The starting design is a 123-residue nanobody that sets all three of its binding loops (CDRs) against a DUF7344 domain-containing protein from Haloprofundus.

Target sequence: MTTKTSDTNPSDGNPNLSPSEIFSLLSNERRRYALYYLTTQVGAIHLGELAEQLAIWEGEPTMDHYHRIYVGLLHNHLSALIRADVVEYDADEELISISDGIRPVRPYLELSESEDMSHLDW

Starting nanobody: QVQLQESGGGLVQAGSSLRLACAATGSISYMEFVGWYRQAPGKQRGMVAIIYGGHFTNYADSVKGRFTISRDNAKNTVYLQMNSLKPEDTATYYCHAERFRLRGGTVTSYEYWGQGTQVTVSS

Backbone model:
């Protein structure tokens, strides 16, 4: 049994995500790339900075693509990342940062990053 | 309440430079999309330059190489440096900003416009 007993760290099966939850979280390419970027940052960044980097990595650094990424982060991905406690999001300032829940995800993320980034030769 | 405050317009001779500034006042600490638009008498308002994300920019063809948009995050201010001004650049220049917010599960767009600043370039 872990020593964590707070309301924010349920004791059912550990305070950490299960492997199934981690695989589900990382099944989406954009979520993986978002986490690759965020784990290199010190502190919080604006959501727009994240969207900019994703537009660059996706090879389409256009205003329309940036906009679709930005809206997609808001609509589709933030809730999943927050629920998994891998990011925190300040909606008023639109700031996103890595949260402590990233720790159990890191080994999986490192594995996926090595495969994902191996294809960035030009 | 967010307001955009423009400054830096004026009357100059062709070939001169001007620097426009757009400062957000109120509760916004960061503008996600900031653009400069201009409108000459009898013309529709047209895009001049947009900055978005941290470093992305987009310019109208007529100003590429002469105008530079930039951001000073500490002052929550966006600038338009206008070099090699031509009489064709004469217009009212408007600052425009757009911000997306997630509210109640819905992405909402908020648009803000400045009052405009006149730039007149004499030959």
């Amino acid at each position: 049994m872990t020593t964590k007993t707070s309301d924010t760290n349920p004791s059912d099966g550990n305070p950490n995500l299960s492997p199934s939850e981690i695989f589900s979280l990382l099944s989406n390419e954009r979520r993986r790339y978002a986490l690759y970027y965020l784990t290199t940052q010190v502190g919080a960044i604006h959501l727009g900075e994240l969207a900019e980097q994703l537009a660059i990595w996706e090879g389409e650094p256009t205003m329309d693509h940036y906009h679709r990424i930005y809206v997609g982060l808001l609509h589709n991905h933030l809730s999943a990342l927050i629920r998994a406690d891998v990011v925190e999001y300040d909606a008023d300032e639109e700031l996103i940062s890595i949260s402590d829940g990233i720790r159990p995800v890191r080994p999986y993320l490192e594995l996926s990053e090595s495969e994902d980034m191996s294809h960035l030769d030009w | 309440q967010v307001q955009l405050q423009e400054s830096g317009g004026g009357l100059v001779q062709a070939g001169s430079s001007l620097r426009l500034a757009c400062a957000a006042t109120g509760s916004i600490s960061y503008m996600e999309f900031v653009g400069w638009y201009r409108q000459a008498p009898g013309k529709q308002r047209g895009m001049v330059a947009i900055i978005y994300g941290g470093h992305f920019t987009n310019y109208a063809d007529s100003v590429k190489g002469r105008f530079t948009i930039s951001r000073d995050n500490a002052k929550n201010t966006v600038y338009l440096q206008m070099n090699s001004l031509k009489p064709e650049d004469t217009a009212t220049y408007y600052c425009h900003a757009e911000r997306f917010r997630l509210r109640g599960g819905t992405v909402t767009s908020y648009e803000y416009w400045g009052q405009g600043t006149q730039v007149t370039v004499s030959s």

Residues are numbered sequentially along each chain, not by an antibody scheme. CDR1 rests on target His46, Tyr66 and Tyr70. CDR2 covers target Ile56, Pro61 and Met63 while its backbone hydrogen-bonds to target Glu52. CDR3 lies along the target helix from His67 to His75 and forms salt bridges with target Asp92 and Glu94.

All structures and binding effects here are inferred by computation, not measured. Each candidate makes one or two swaps in the template, the best design so far.

## Candidate 1: Phe56→Arg

Binder Phe56 lies against target Glu52, Ala55, Ile56, Pro61 and Tyr66, with a backbone hydrogen bond to Glu52. Carrying Phe56→Arg, the binder forms a far weaker predicted interaction than the template does. No reliable pose emerges. A charged side chain probably suits this largely nonpolar patch poorly, despite the nearby glutamate.

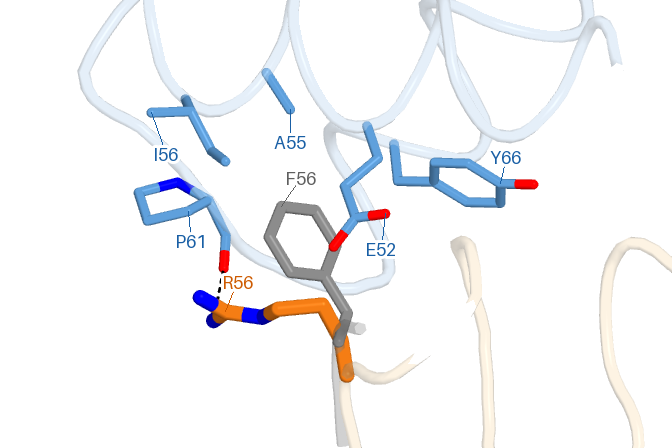
Phe56→Arg, old side chain in gray and new in orange, with target Glu52, Ile56, Pro61 and Tyr66 in blue. The close-ups each come from a single predicted structure, whose polar contacts are dashed; the discussion ignores those that don't recur across predictions.

## Candidate 2: Val107→Pro

In CDR3, Val107 rests on target Leu74 and His75. Relative to the template, Val107→Pro is predicted to disfavor complex formation. The new contacts are uncertain, but proline restricts the backbone and may distort the loop where it meets the helix.

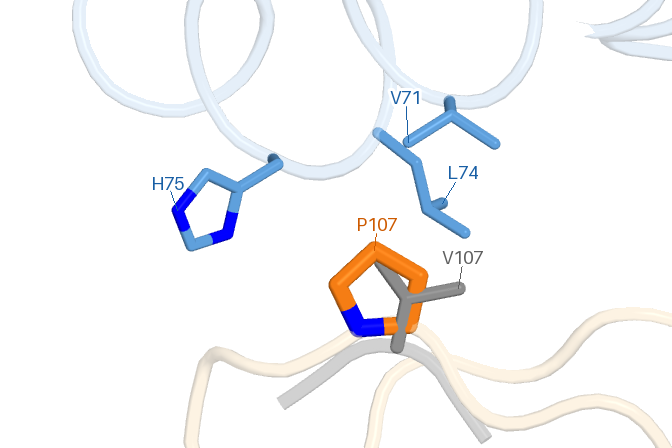
Val107→Pro beside target Val71, Leu74 and His75.

## Candidate 3: Phe33→Leu

Phe33 of CDR1 leans on target Tyr66. The Phe33→Leu variant is expected to engage the target about as strongly as the template. Leucine meets target Met63 instead, apparently trading one nonpolar contact for another, and the swap is not kept.

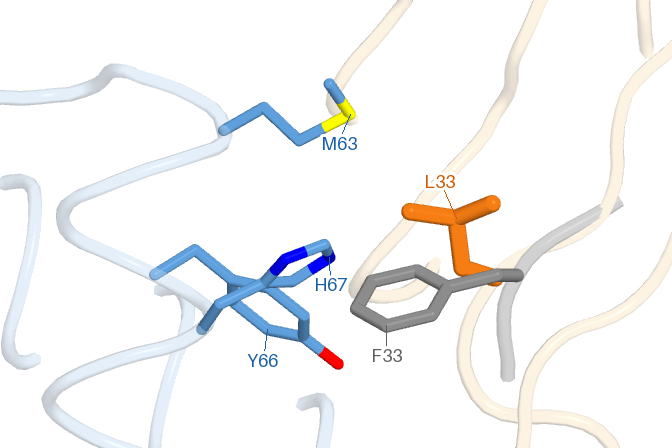
Phe33→Leu with target Met63, Tyr66 and His67.

## Candidate 4: Arg99→Glu and Arg101→Tyr

Both CDR3 arginines form salt bridges with target Glu94, and Arg101 also pairs with target Asp92. Carrying Arg99→Glu and Arg101→Tyr, the binder is predicted to attach far less firmly. It cannot be placed with confidence. Removing two positive charges and adding a negative one beside an acidic patch is a likely cause, though neither swap is tested alone.

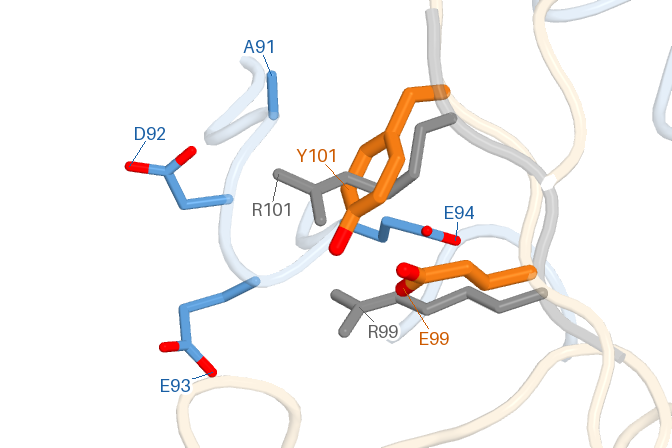
Arg99→Glu and Arg101→Tyr near target Asp92, Glu93 and Glu94.

## Candidate 5: Gly53→Asn

Gly53 of CDR2 only grazes target Gly48, Glu52 and Tyr66. By prediction, Gly53→Asn makes a looser binder than the template. No dependable arrangement results. There may be little room for a side chain, or the loop may need glycine's backbone freedom.

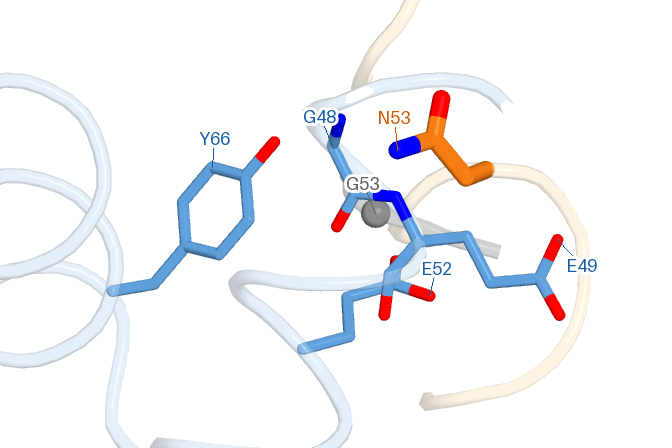
Gly53→Asn with target Gly48, Glu49, Glu52 and Tyr66.

## Candidate 6: Phe33→Met

Phe33→Met replaces the binder ring that touches target Tyr66 with a flexible chain. The computed interaction roughly matches that of the template, which stays unchanged. Methionine merely brushes target Met63, suggesting, as leucine does, that the aromatic contact is dispensable.

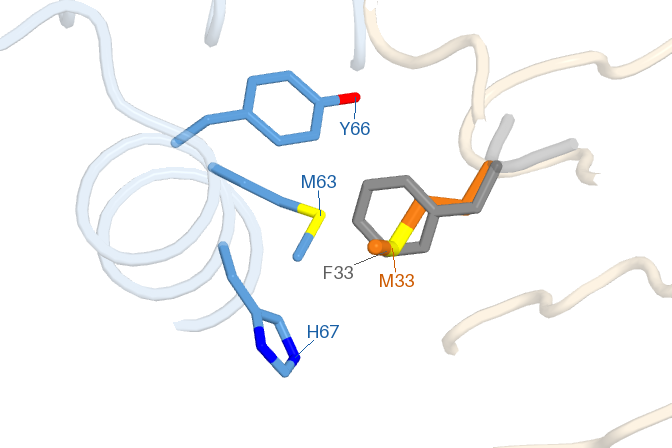
Phe33→Met beside target Met63, Tyr66 and His67.

## Candidate 7: Phe100→Arg and Val107→Leu

Binder Phe100 sits against target His67 and Tyr70, and binder Val107 against target Leu74 and His75. Together, Phe100→Arg and Val107→Leu seem to disfavor complex formation in the model. The bound geometry is unresolved. Either exchanging a ring for a charge or enlarging the valine could spoil the fit along the helix.

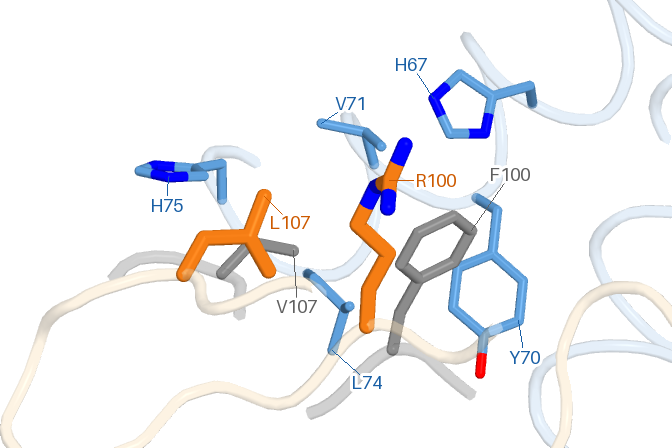
Phe100→Arg and Val107→Leu with target His67, Tyr70, Leu74 and His75.

## Candidate 8: Leu102→Gln and Val107→Thr

Binder Leu102 just reaches target Leu74, which binder Val107 contacts more fully. The variant with Leu102→Gln and Val107→Thr is predicted to engage the target less strongly than the template. Its contacts cannot be assigned. Both swaps bring polar groups toward a leucine that cannot hydrogen-bond with them, which may explain their joint cost.

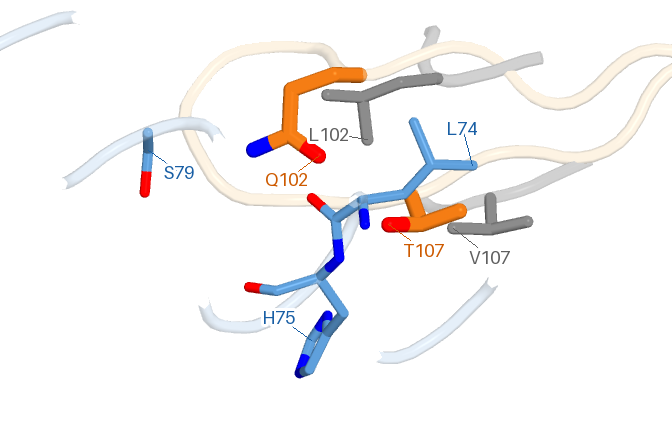
Leu102→Gln and Val107→Thr near target Leu74, His75 and Ser79.

## Candidate 9: Tyr30→Phe

Tyr30 of CDR1 lies on target His46. Carrying Tyr30→Phe, which removes only a hydroxyl, the binder is expected to attach with about equal firmness. Phenylalanine finds no lasting partner on the target, so the original contact probably contributes little. The template retains tyrosine.

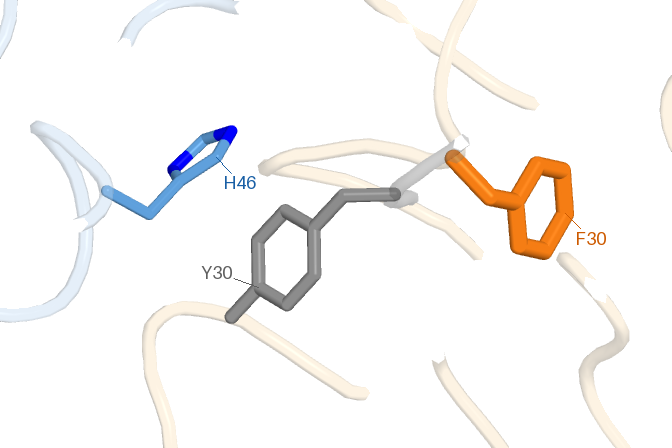
Tyr30→Phe beside target His46.

## Candidate 10: Gly53→Tyr

Gly53→Tyr adds a large ring where the binder skims target Gly48, Glu52 and Tyr66. The modelled result is a looser binder than the template. No clear pose shows the ring making useful contacts, and, as with asparagine, crowding or backbone strain is plausible.

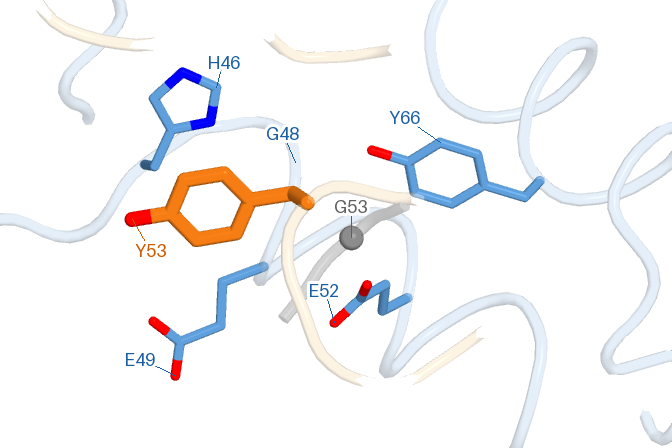
Gly53→Tyr among target His46, Gly48, Glu49, Glu52 and Tyr66.

## Candidate 11: Gly53→Lys

Gly53→Lys puts a positive charge at the same binder position, within light contact of target Glu52. The predicted interaction is far weaker than that of the template, and the binder's placement is uncertain. Three chemically different replacements all fare poorly, suggesting a need for glycine that charge attraction cannot offset.

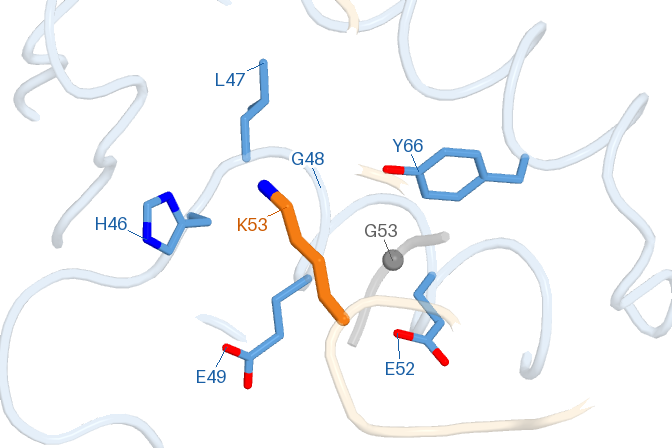
Gly53→Lys with target Gly48, Glu49, Glu52 and Tyr66.

## Candidate 12: Glu32→Asn and Ile50→Ala

Binder Glu32 touches and hydrogen-bonds to target Tyr70, close to the like charge of target Glu94. Binder Ile50 contacts target Met63. Relative to the template, Glu32→Asn with Ile50→Ala seems to leave predicted complex formation unaffected, and the pair is not adopted.

Asn32 and Ala50 keep their respective packing partners, without the hydrogen bond. Binder Tyr52 gains a hydrogen bond to the backbone of target Pro61, and binder Asn58 reaches Met63. The swaps could each be neutral, or could cancel.

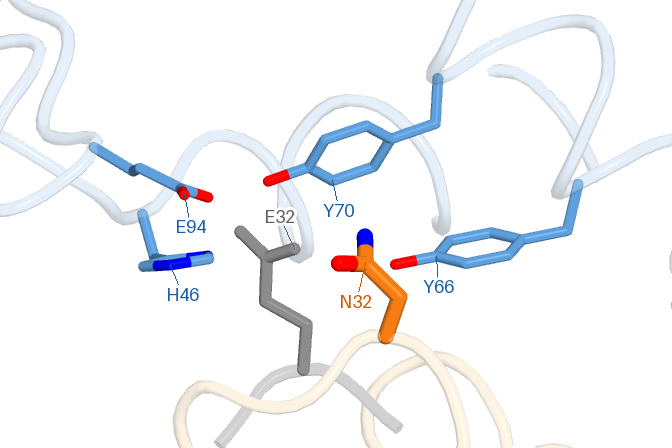
Glu32→Asn with target His46, Tyr66, Tyr70 and Glu94.

## Candidate 13: Phe56→Ala

Phe56→Ala removes the binder ring covering the patch around target Ile56 and Pro61. This variant is computed to engage the target about as strongly as the template, and is not kept. Alanine scarcely reaches target Glu52, while binder Asn58 gains contact with target Met63. The ring appears expendable, so arginine's penalty probably comes from what arginine introduces.

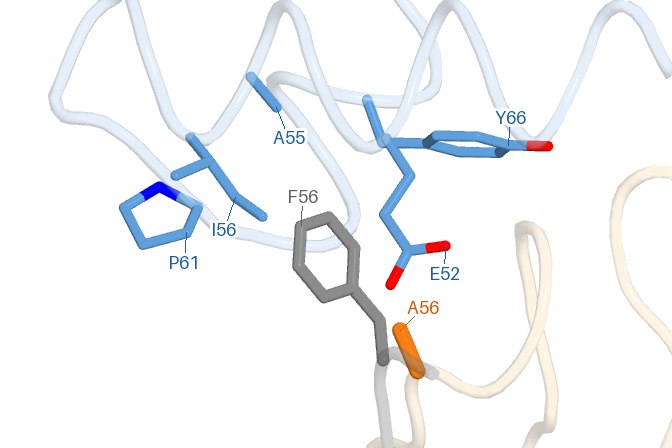
Phe56→Ala facing target Glu52, Ala55, Ile56, Pro61 and Tyr66.

## Candidate 14: His55→Asn

His55 of CDR2 hydrogen-bonds through its backbone to target Glu52. Carrying His55→Asn, the binder is predicted to attach less firmly. There is no trustworthy pose, and the original contact does not explain the loss, since asparagine offers the same backbone.

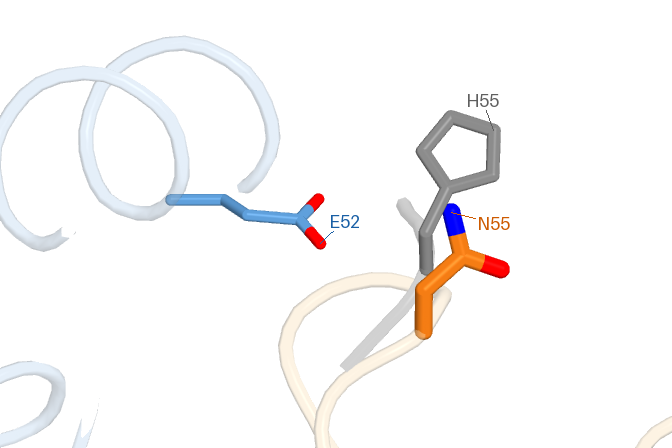
His55→Asn beside target Glu52.

## Candidate 15: Glu32→Asn

Glu32→Asn now comes alone, removing the binder carboxylate that bonds to target Tyr70 near target Glu94. The swap is predicted to make a tighter binder, and this candidate becomes the template.

Asn32 stays against Tyr70 without the hydrogen bond. Binder Tyr52 bonds to the backbone of target Pro61, and binder Asn58 and Leu102 settle on target Met63 and Leu74, respectively, while binder Gly54 loses its backbone bond to target Glu52. Relief of charge repulsion likely outweighs the lost bonds. The comparison also suggests that Ile50→Ala cancels this benefit in candidate 12, perhaps by covering Met63 less well.

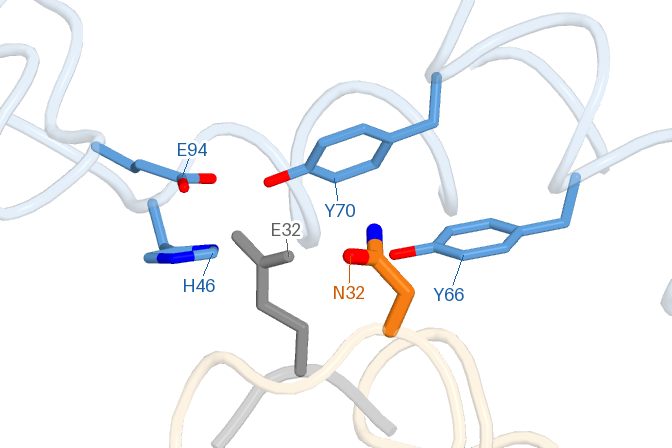
Glu32→Asn near target His46, Tyr66, Tyr70 and Glu94.

## Candidate 16: Phe56→Leu

In the new template, Phe56 rests on target Glu52, Ile56 and Pro61. Carrying Phe56→Leu, the binder forms a stronger predicted interaction, and the swap joins Asn32 in the template.

Leucine keeps those partners and adds a backbone hydrogen bond to Glu52, while binder Tyr52 closes against Pro61. A medium-sized nonpolar side chain may let the backbone sit better than phenylalanine does, while covering the patch that alanine leaves open and avoiding arginine's charge.

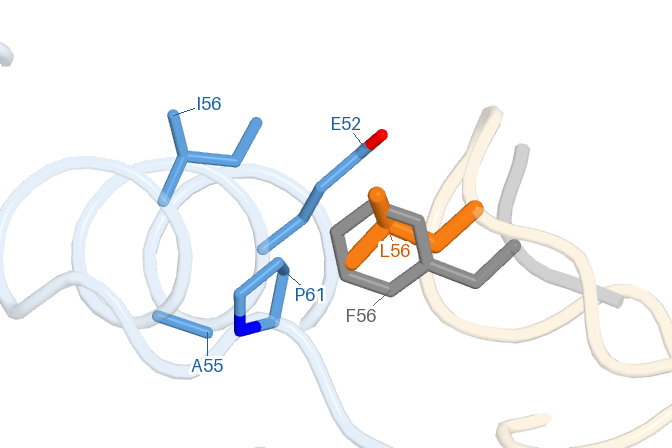
Phe56→Leu with target Glu52, Ala55, Ile56 and Pro61.

## Candidate 17: Thr106→Asp

Thr106 of CDR3 makes only glancing contact with target His75. In the model, Thr106→Asp seems to leave complex formation unaffected, so the template stands. Aspartate touches the histidine just as lightly, and its charge probably remains mostly in solvent.

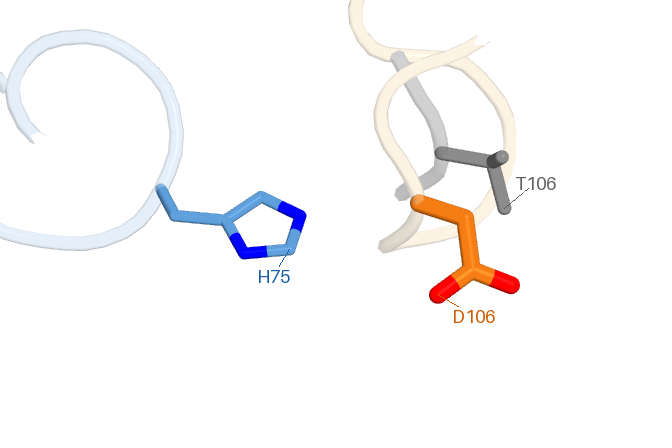
Thr106→Asp beside target His75.

## Candidate 18: Tyr52→Phe and Gly54→Leu

Binder Tyr52 nestles against target Pro61, Thr62, Met63 and Tyr66 and hydrogen-bonds to the Pro61 backbone. Binder Gly54 hardly meets target Glu52. The variant with Tyr52→Phe and Gly54→Leu is predicted to engage the target more strongly than the template, and both swaps are kept.

Phe52 preserves the ring contacts without the hydrogen bond. Leu54 lies against target Glu49 and bonds through its backbone to Glu52, while binder His55 gives up packing and a side-chain hydrogen bond with that glutamate. Leucine's added surface may help, but neither swap can be credited separately.

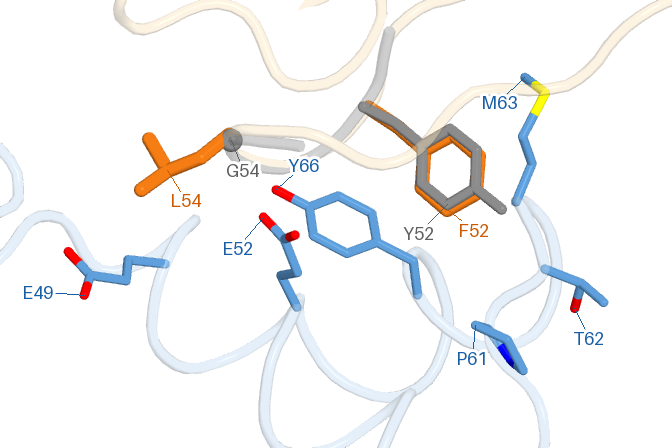
Tyr52→Phe and Gly54→Leu with target Glu49, Glu52, Pro61, Met63 and Tyr66.

## What the target asks of a binder

The best design is candidate 18, which carries Glu32→Asn, Tyr52→Phe, Gly54→Leu and Phe56→Leu and is predicted to bind far better than the starting nanobody.

Final sequence: QVQLQESGGGLVQAGSSLRLACAATGSISYMNFVGWYRQAPGKQRGMVAIIFGLHLTNYADSVKGRFTISRDNAKNTVYLQMNSLKPEDTATYYCHAERFRLRGGTVTSYEYWGQGTQVTVSS

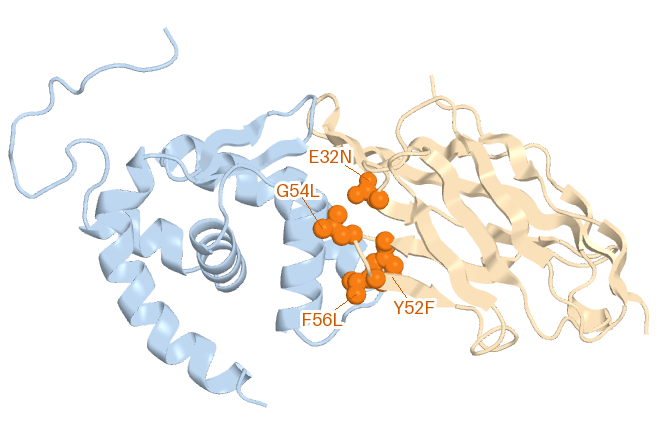
The whole final complex, with the target in pale blue, the binder in pale orange and the side chains that differ from the start as orange spheres.

The predictions favor a CDR2 that offers its backbone to target Glu52 and nonpolar side chains to the surrounding surface. On the binder, that means leucine at 56, an aromatic ring at 52 (best as Phe52 together with Leu54), and retention of Gly53, His55 and probably Ile50. In CDR1 they favor neutral asparagine over glutamate at 32, while positions 30 and 33 tolerate the nonpolar replacements tried.

In CDR3 they favor positive charge facing target Glu94, supplied by Arg99 in the final complex, and nonpolar Phe100, Leu102 and Val107 along the target helix, although most of this evidence comes from paired swaps. They disfavor a side chain at binder position 53, arginine at 56, proline at 107, replacing the arginine pair with acidic and neutral residues, and making the helix-facing side of CDR3 more polar.